The target is a WXG100 family type VII secretion target from Paenibacillus.

Target sequence: MSRSIVVELVDLMNAEKEINDLMDMLEANKRHVRSIDESIGDWKGKSAEELRRKMDRFQNILGEWIADFKQQQIELVKYTYRMERADRGN

Starting minibinder: MSYYKKIKRLYKKAIEEMSDELFDILADAIKEIASILSKDDDSDDDDDDDDDDDGDATIVLTLLNKMKRNIQKMAKILLRL

Folding the sequences together gives this model.
């Protein structure tokens, strides 16, 4: 097993931890949006409607971000596995 | 350069762009809440209307600032290489 494979595995483990930390923060922000929605649930007027729209957009962006991170995490693990197999075959 | 570093660089760029959009949403929301709080201070009639909206607006402002701080932490993690 080459030294470059070991370095890449350590980098992968660090990236996975960072992505998990980021997703935990995104989930916390989703909970904060729910708390805001509850606090303004009976607010009326244009400002309240605009705030609700902003929070919906914020939450949608967070969801897309989480999905993208999960997909990239999967692809990174697949890449590392291919590199390990290719190094062994050569 | 390793494939992991290439992917991380692409992530960094994408997240910076999305973080800017999230910051803009939060900044606009904070301005709206601050405007609501300022309108309550703009009364010259010194009336004693119930101020339940002021309490809820303060809670909302606090949550918005927590969300902003979380986005800042996330961006900081992504910039660390």
């Amino acid at each position: 097993m080459s030294r470059s494979i070991v370095v890449e595995l350590v980098d992968l483990m660090n990236a996975e931890k960072e992505i998990n930390d980021l997703m935990d923060m995104l989930e916390a922000n989703k909970r904060h949006v729910r708390s805001i929605d509850e606090s303004i649930g009976d607010w009326k007027g244009k400002s309240a409607e605009e705030l609700r729209r902003k929070m919906d957009r914020f939450q949608n962006i967070l969801g897309e971000w989480i999905a993208d991170f999960k997909q990239q995490q999967i692809e990174l693990v697949k890449y590392t596995y291919r590199m390990e197999r290719a190094d062994r075959g050569n | 350069m390793s494939y992991y570093k290439k992917i991380k660089r692409l992530y960094k760029k994408a997240i910076e762009e999305m973080s800017d959009e999230l910051f803009d949403i939060l900044a606009d929301a904070i301005k709206e809440i601050a405007s609501i709080l300022s309108k309550d201070d703009d009364s010259d009639d010194d009336d004693d209307d119930d101020d339940d909206d002021d309490g809820d607006a303060t809670i909302v402002l606090t949550l918005l600032n927590k969300m902003k701080r979380n986005i800042q932490k996330m961006a900081k993690i992504l910039l660390r290489l």

All structures here, and all gains, losses and ties, are computed estimates rather than measurements.

The first design makes the edit I59V in the binder's second helix, where Ile59 only grazes the target's Ser39. Following the edit, the modelled complex is about equally stable, so the starting design remains the running best. Valine grazes the same serine, and the missing methyl group probably had little to do.

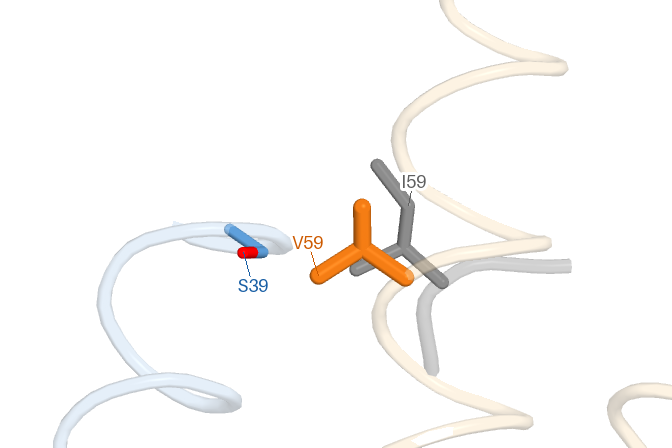
I59V beside the target's Ser39, with the old side chain in gray, the new one in orange and target residues in blue. In every panel, a dashed line is a polar contact in that particular model; the text goes by what most predictions agree on, which may be fewer bonds.

E32T replaces a first-helix glutamate that forms a salt bridge with the target's Lys54 but also lies near its like-charged Glu50. According to the structural model, binding is essentially unaffected, and the edit is not kept. Threonine rests against the target's Ser47. Losing an attraction and a repulsion together may roughly cancel out.

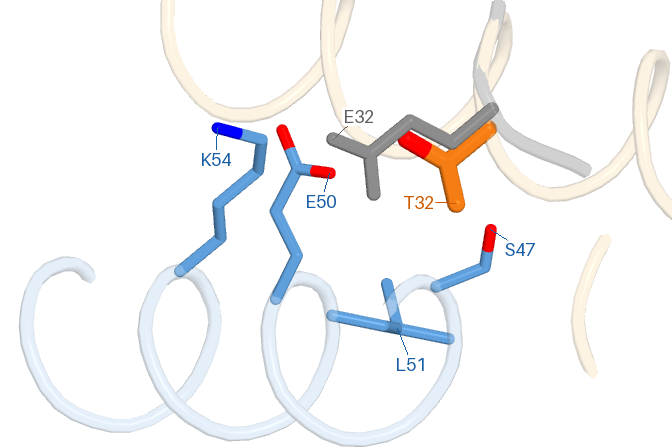
E32T with the target's Ser47, Glu50, Leu51 and Lys54.

M67I changes a second-helix methionine that touches the target's Asn29, His32, Val33, Ile36 and Phe58 and makes a backbone hydrogen bond to Asn29. Scoring the edit suggests poorer predicted binding. Isoleucine loses Val33, Ile36 and the hydrogen bond, probably because a shorter, branched side chain cannot follow methionine's path across this patch.

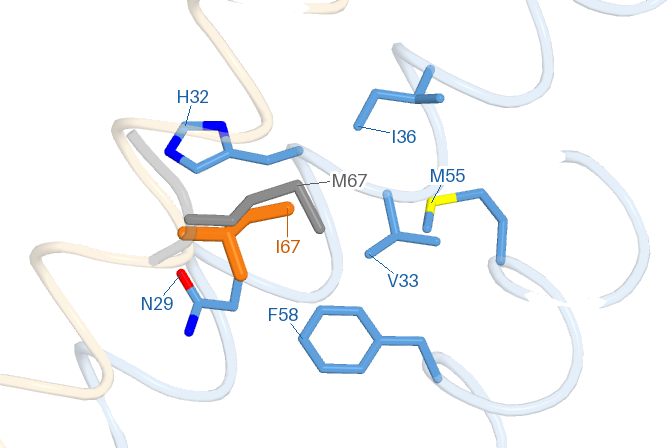
M67I among the target's Asn29, His32, Val33, Ile36 and Phe58.

I25L alters a first-helix residue lying against the target's Lys54, Arg57 and Phe58. The thing to know about this edit is that it is predicted to weaken the interaction. Leucine no longer reaches Lys54, and the binder's Met67 loses the target's Ile36. The two side chains are the same size, so the branch position seems to matter.

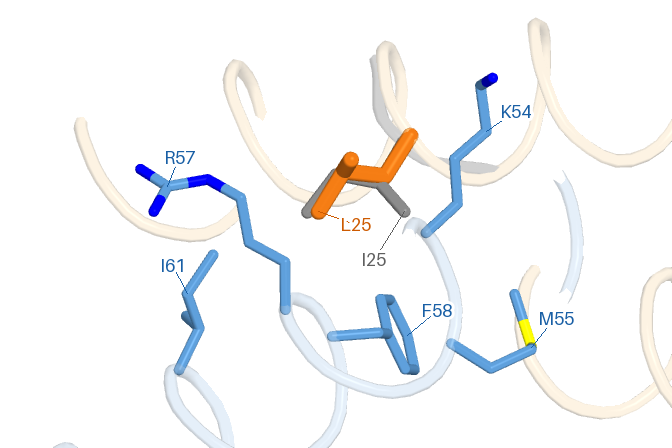
I25L with the target's Lys54, Arg57 and Phe58.

I77A trims a residue near the end of the second helix that touches the target's Glu18, Leu22 and Met25. The variant's predicted affinity is roughly maintained, and the running best stands. Alanine makes no lasting contact, which suggests that the isoleucine's packing contributes little.

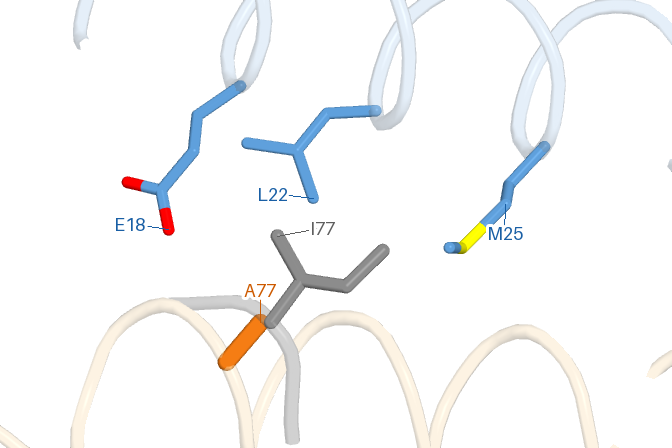
I77A near the target's Glu18, Leu22 and Met25.

I77Y puts an aromatic ring in place of that same isoleucine. Judged against the running best, the variant's modelled hold is neither clearly firmer nor looser, and it is set aside. Tyrosine lies against the target's Asp21, Leu22 and Met25 and hydrogen-bonds to Asp21. With both small and large residues tolerated, this position appears peripheral.

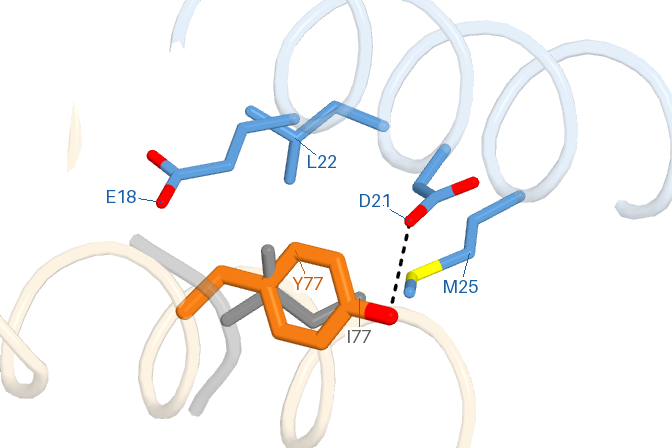
I77Y with the target's Glu18, Asp21, Leu22 and Met25.

L26V shortens a first-helix leucine that touches the target's Phe58. Following the edit, the complex is predicted to be more stable, and this design becomes the running best. Valine still meets Phe58, while the binder's Ala14 and Ile15 gain the target's Phe69 and Leu22, respectively. Some contacts disappear, including the salt bridge from the binder's Glu32. The smaller residue may let the helix settle differently against the target.

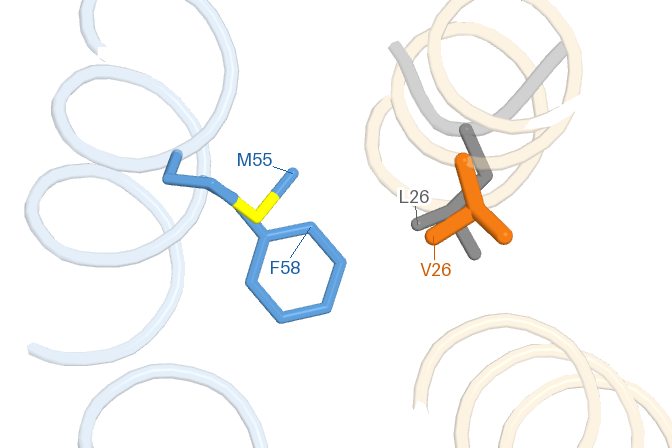
L26V beside the target's Met55 and Phe58.

A14I enlarges a first-helix alanine that now sits against the target's Trp65 and Phe69. According to the structural model, the edit decreases binding, so it is dropped. Isoleucine holds neither ring steadily, and the binder's Ile15 and Met18 also lose contacts. A branch so near the backbone may fit poorly here.

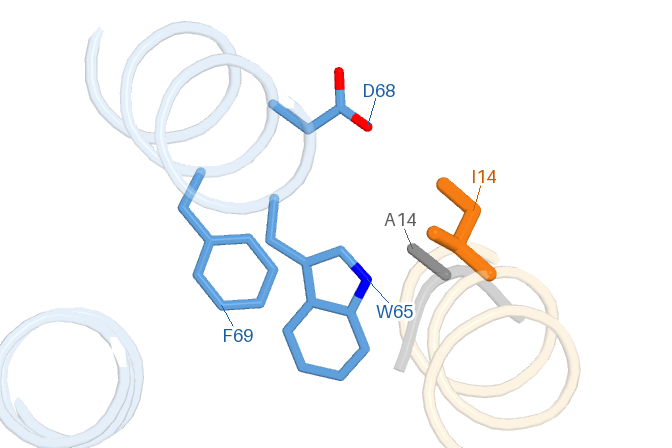
A14I near the target's Trp65, Asp68 and Phe69.

The next design combines Y4I, A14L, D56S and K73E. Beforehand, the binder's Tyr4 touches the target's Glu8, Asp11 and Leu12, Ala14 meets Trp65 and Phe69, Asp56 brushes Ser39 and Trp43, and Lys73 lies against Met25. Scoring the set suggests better predicted binding, and all four edits enter the running best.

Ile4 and Leu14 keep their predecessors' partners, while Glu73 only skims Met25. Ser56 packs against the target's Trp43 and hydrogen-bonds to it and to the backbone of Ser39. The binder's Lys8 and Arg80 also gain salt bridges to the target's Asp11 and Glu18. No single edit can be credited, although leucine, which branches farther out than isoleucine, evidently fits at position 14.

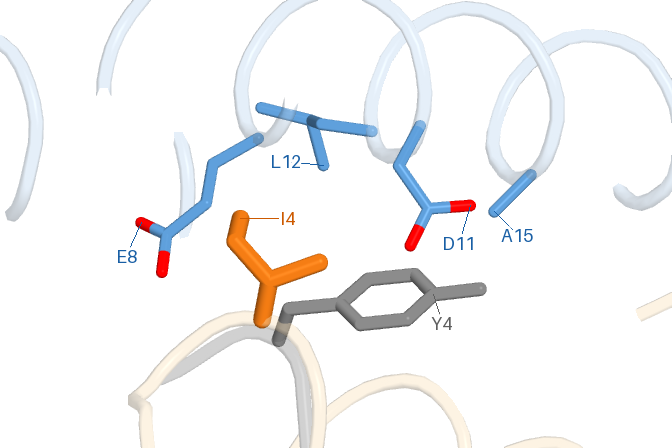
Y4I with the target's Glu8, Asp11, Leu12 and Ala15.

I15V removes a methyl group from a first-helix residue touching the target's Leu22 and Phe69. The edit is predicted to weaken the interaction and is not kept. Valine meets the target's Trp65 instead, and the binder's Leu14 loses that ring. Isoleucine's extra length probably helps it span its two hydrophobic partners.

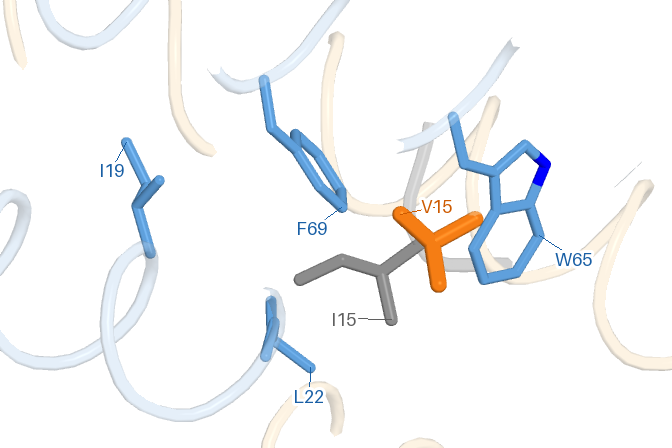
I15V among the target's Ile19, Leu22, Trp65 and Phe69.

L10I, L22F, E32F and N70I come together. The binder's Leu10 touches the target's Gln72, its Leu22 sits among Phe58, Ile61 and Leu62, Glu32 lies near Glu50, and Asn70 hydrogen-bonds to Asn29. The variant's predicted affinity decreases, and none of the edits is kept.

The binder shifts on the target. Ile10 retains Gln72, Phe32 reaches Trp43, Ser47 and Ala48, and Ile70 packs around Asn29 without the hydrogen bond. Phe22 makes only glancing contact with Phe58. A poor fit for that ring is a plausible cause, but the edits cannot be separated.

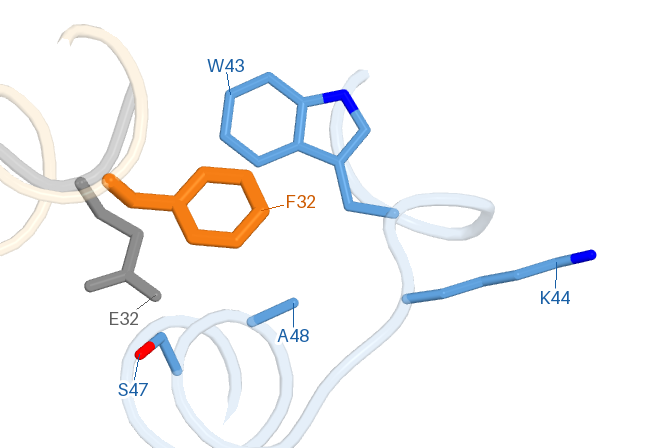
E32F with the target's Trp43, Lys44, Ser47 and Ala48, the old binder laid onto the new pose.

L22T alone changes the binder leucine that contacts the target's Phe58, Ile61 and Leu62. Judged against the running best, the variant's modelled hold is looser. Threonine keeps only Phe58. This hydrophobic patch seems to need leucine's particular shape, as neither a small polar residue nor a large ring reproduces its contacts.

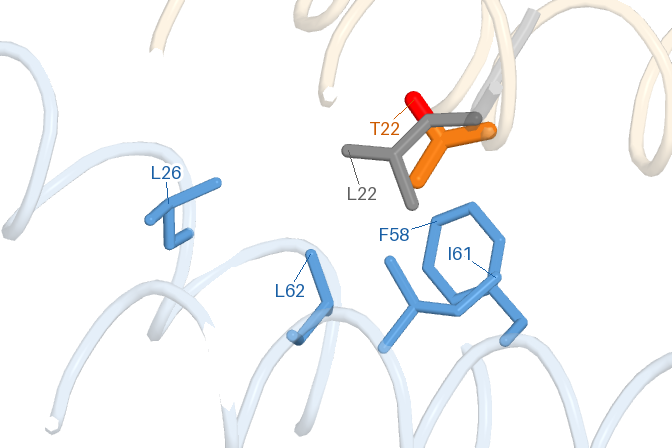
L22T with the target's Leu26, Phe58, Ile61 and Leu62.

Another design makes S2G, Y3V, L10I and L63Q. The binder's Ser2 brushes the target's Glu8, Tyr3 touches Leu76 and Tyr79, Leu10 meets Gln72, and Leu63 lies against His32, Ser35 and Ile36. Following these edits, the modelled complex is about as stable as before, and the running best is unchanged. Gly2 has no steady partner, Val3 keeps Tyr79, and Ile10 keeps Gln72. Gln63 hydrogen-bonds to His32 while still touching Ser35 and Ile36. These positions may be tolerant, or their effects may offset one another.

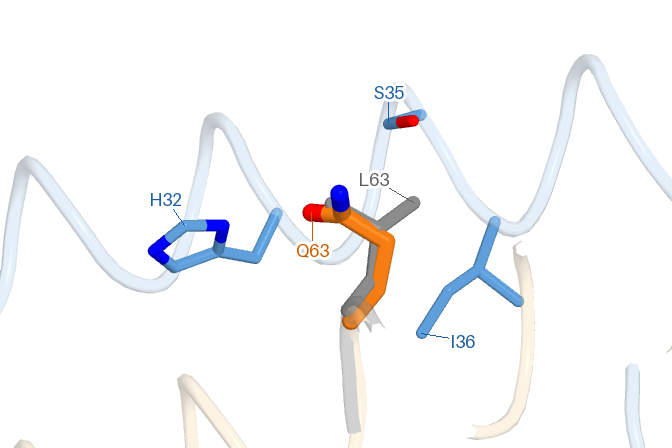
L63Q with the target's His32, Ser35 and Ile36.

E32T is now tried on the current running best, where the binder's Glu32 lies near the target's Glu50 and has no salt bridge to Lys54. According to the structural model, the edit increases binding, and it is carried forward. Threonine packs against the target's Ser47 and Leu51, and the binder's Met18 regains the target's Phe69. Unlike in the starting design, removing the charge probably relieves a repulsion without sacrificing an attraction.

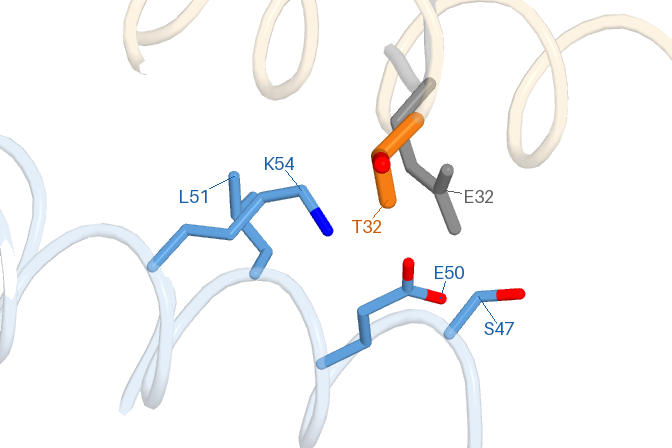
E32T in the updated binder, with the target's Ser47, Glu50, Leu51 and Lys54.

Y3H, N70D, I77R and L81S are made together. The binder's Tyr3 touches the target's Tyr79, Asn70 hydrogen-bonds to Asn29, Ile77 meets Leu22, and the terminal Leu81 lies against Ala15 and Glu18. Scoring the combination suggests much poorer predicted binding, and it is discarded.

His3 keeps Tyr79, and Asp70 keeps the hydrogen bond. Arg77 forms salt bridges with the target's Glu18 and Asp21, but the binder's Arg80 loses its own to Glu18, and Ser81 has no lasting contact. Stripping two hydrophobic residues from this end may cost more than the new charge pairs return, though no edit is isolated.

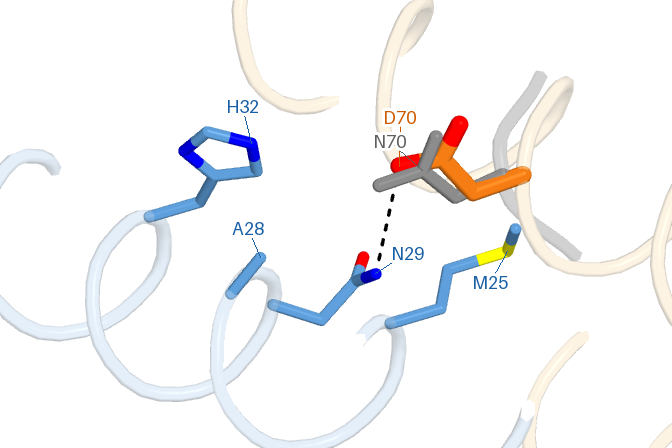
N70D with the target's Met25, Ala28, Asn29 and His32.

I15T places a hydroxyl group where the binder's Ile15 touches the target's Leu22 and Phe69. This edit is predicted to weaken the interaction greatly, and it is not kept. Threonine makes no steady contact, and the binder's Met18 loses the target's Leu22 and Leu26. Together with the valine result, this suggests that the site needs both length and hydrophobicity.

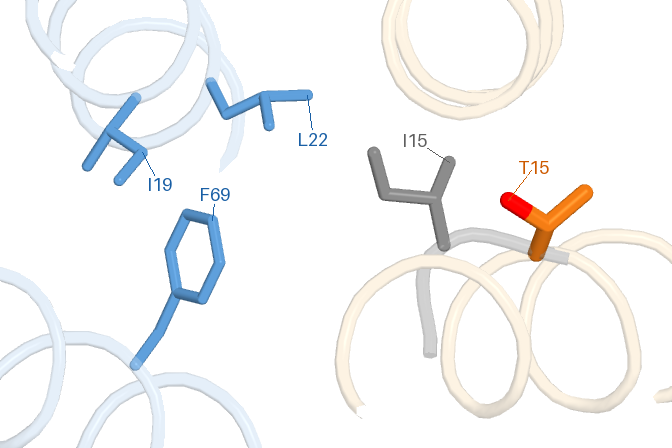
I15T near the target's Ile19, Leu22 and Phe69.

The best design overall carries Y4I, A14L, L26V, E32T, D56S and K73E. It is predicted to bind far better than the starting design, with a confidently modelled interface.

Final sequence: MSYIKKIKRLYKKLIEEMSDELFDIVADAIKTIASILSKDDDSDDDDDDDDDDDGSATIVLTLLNKMKRNIQEMAKILLRL

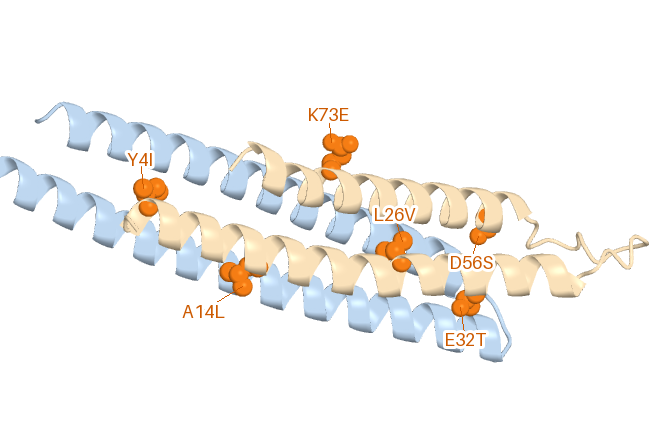
The final complex, with the target in pale blue, the binder in pale orange and side chains that differ from the start as orange spheres.

The predictions favor a binder that covers the target's hydrophobic face, around Leu22, Phe58, Trp65 and Phe69, with closely fitted nonpolar side chains. On the binder, that means isoleucine at 15 and 25, leucine at 22, the smaller valine at 26 and a long, flexible methionine at 67. Leucine or alanine suits position 14. Toward the edge, the models favor an uncharged threonine at 32, near the target's Glu50, once the salt bridge to Lys54 is absent. The best design also has hydrogen bonds from Ser56 and Asn70 and salt bridges from Lys8 and Arg80, though their separate worth is untested.

Binder positions 59 and 77 tolerate the single edits tried. The predictions argue against shorter or polar residues at 15 and 22, isoleucine at 14 or 67, and leucine at 25. They also caution against trading hydrophobic packing at the binder's C-terminal end for polar and charged side chains.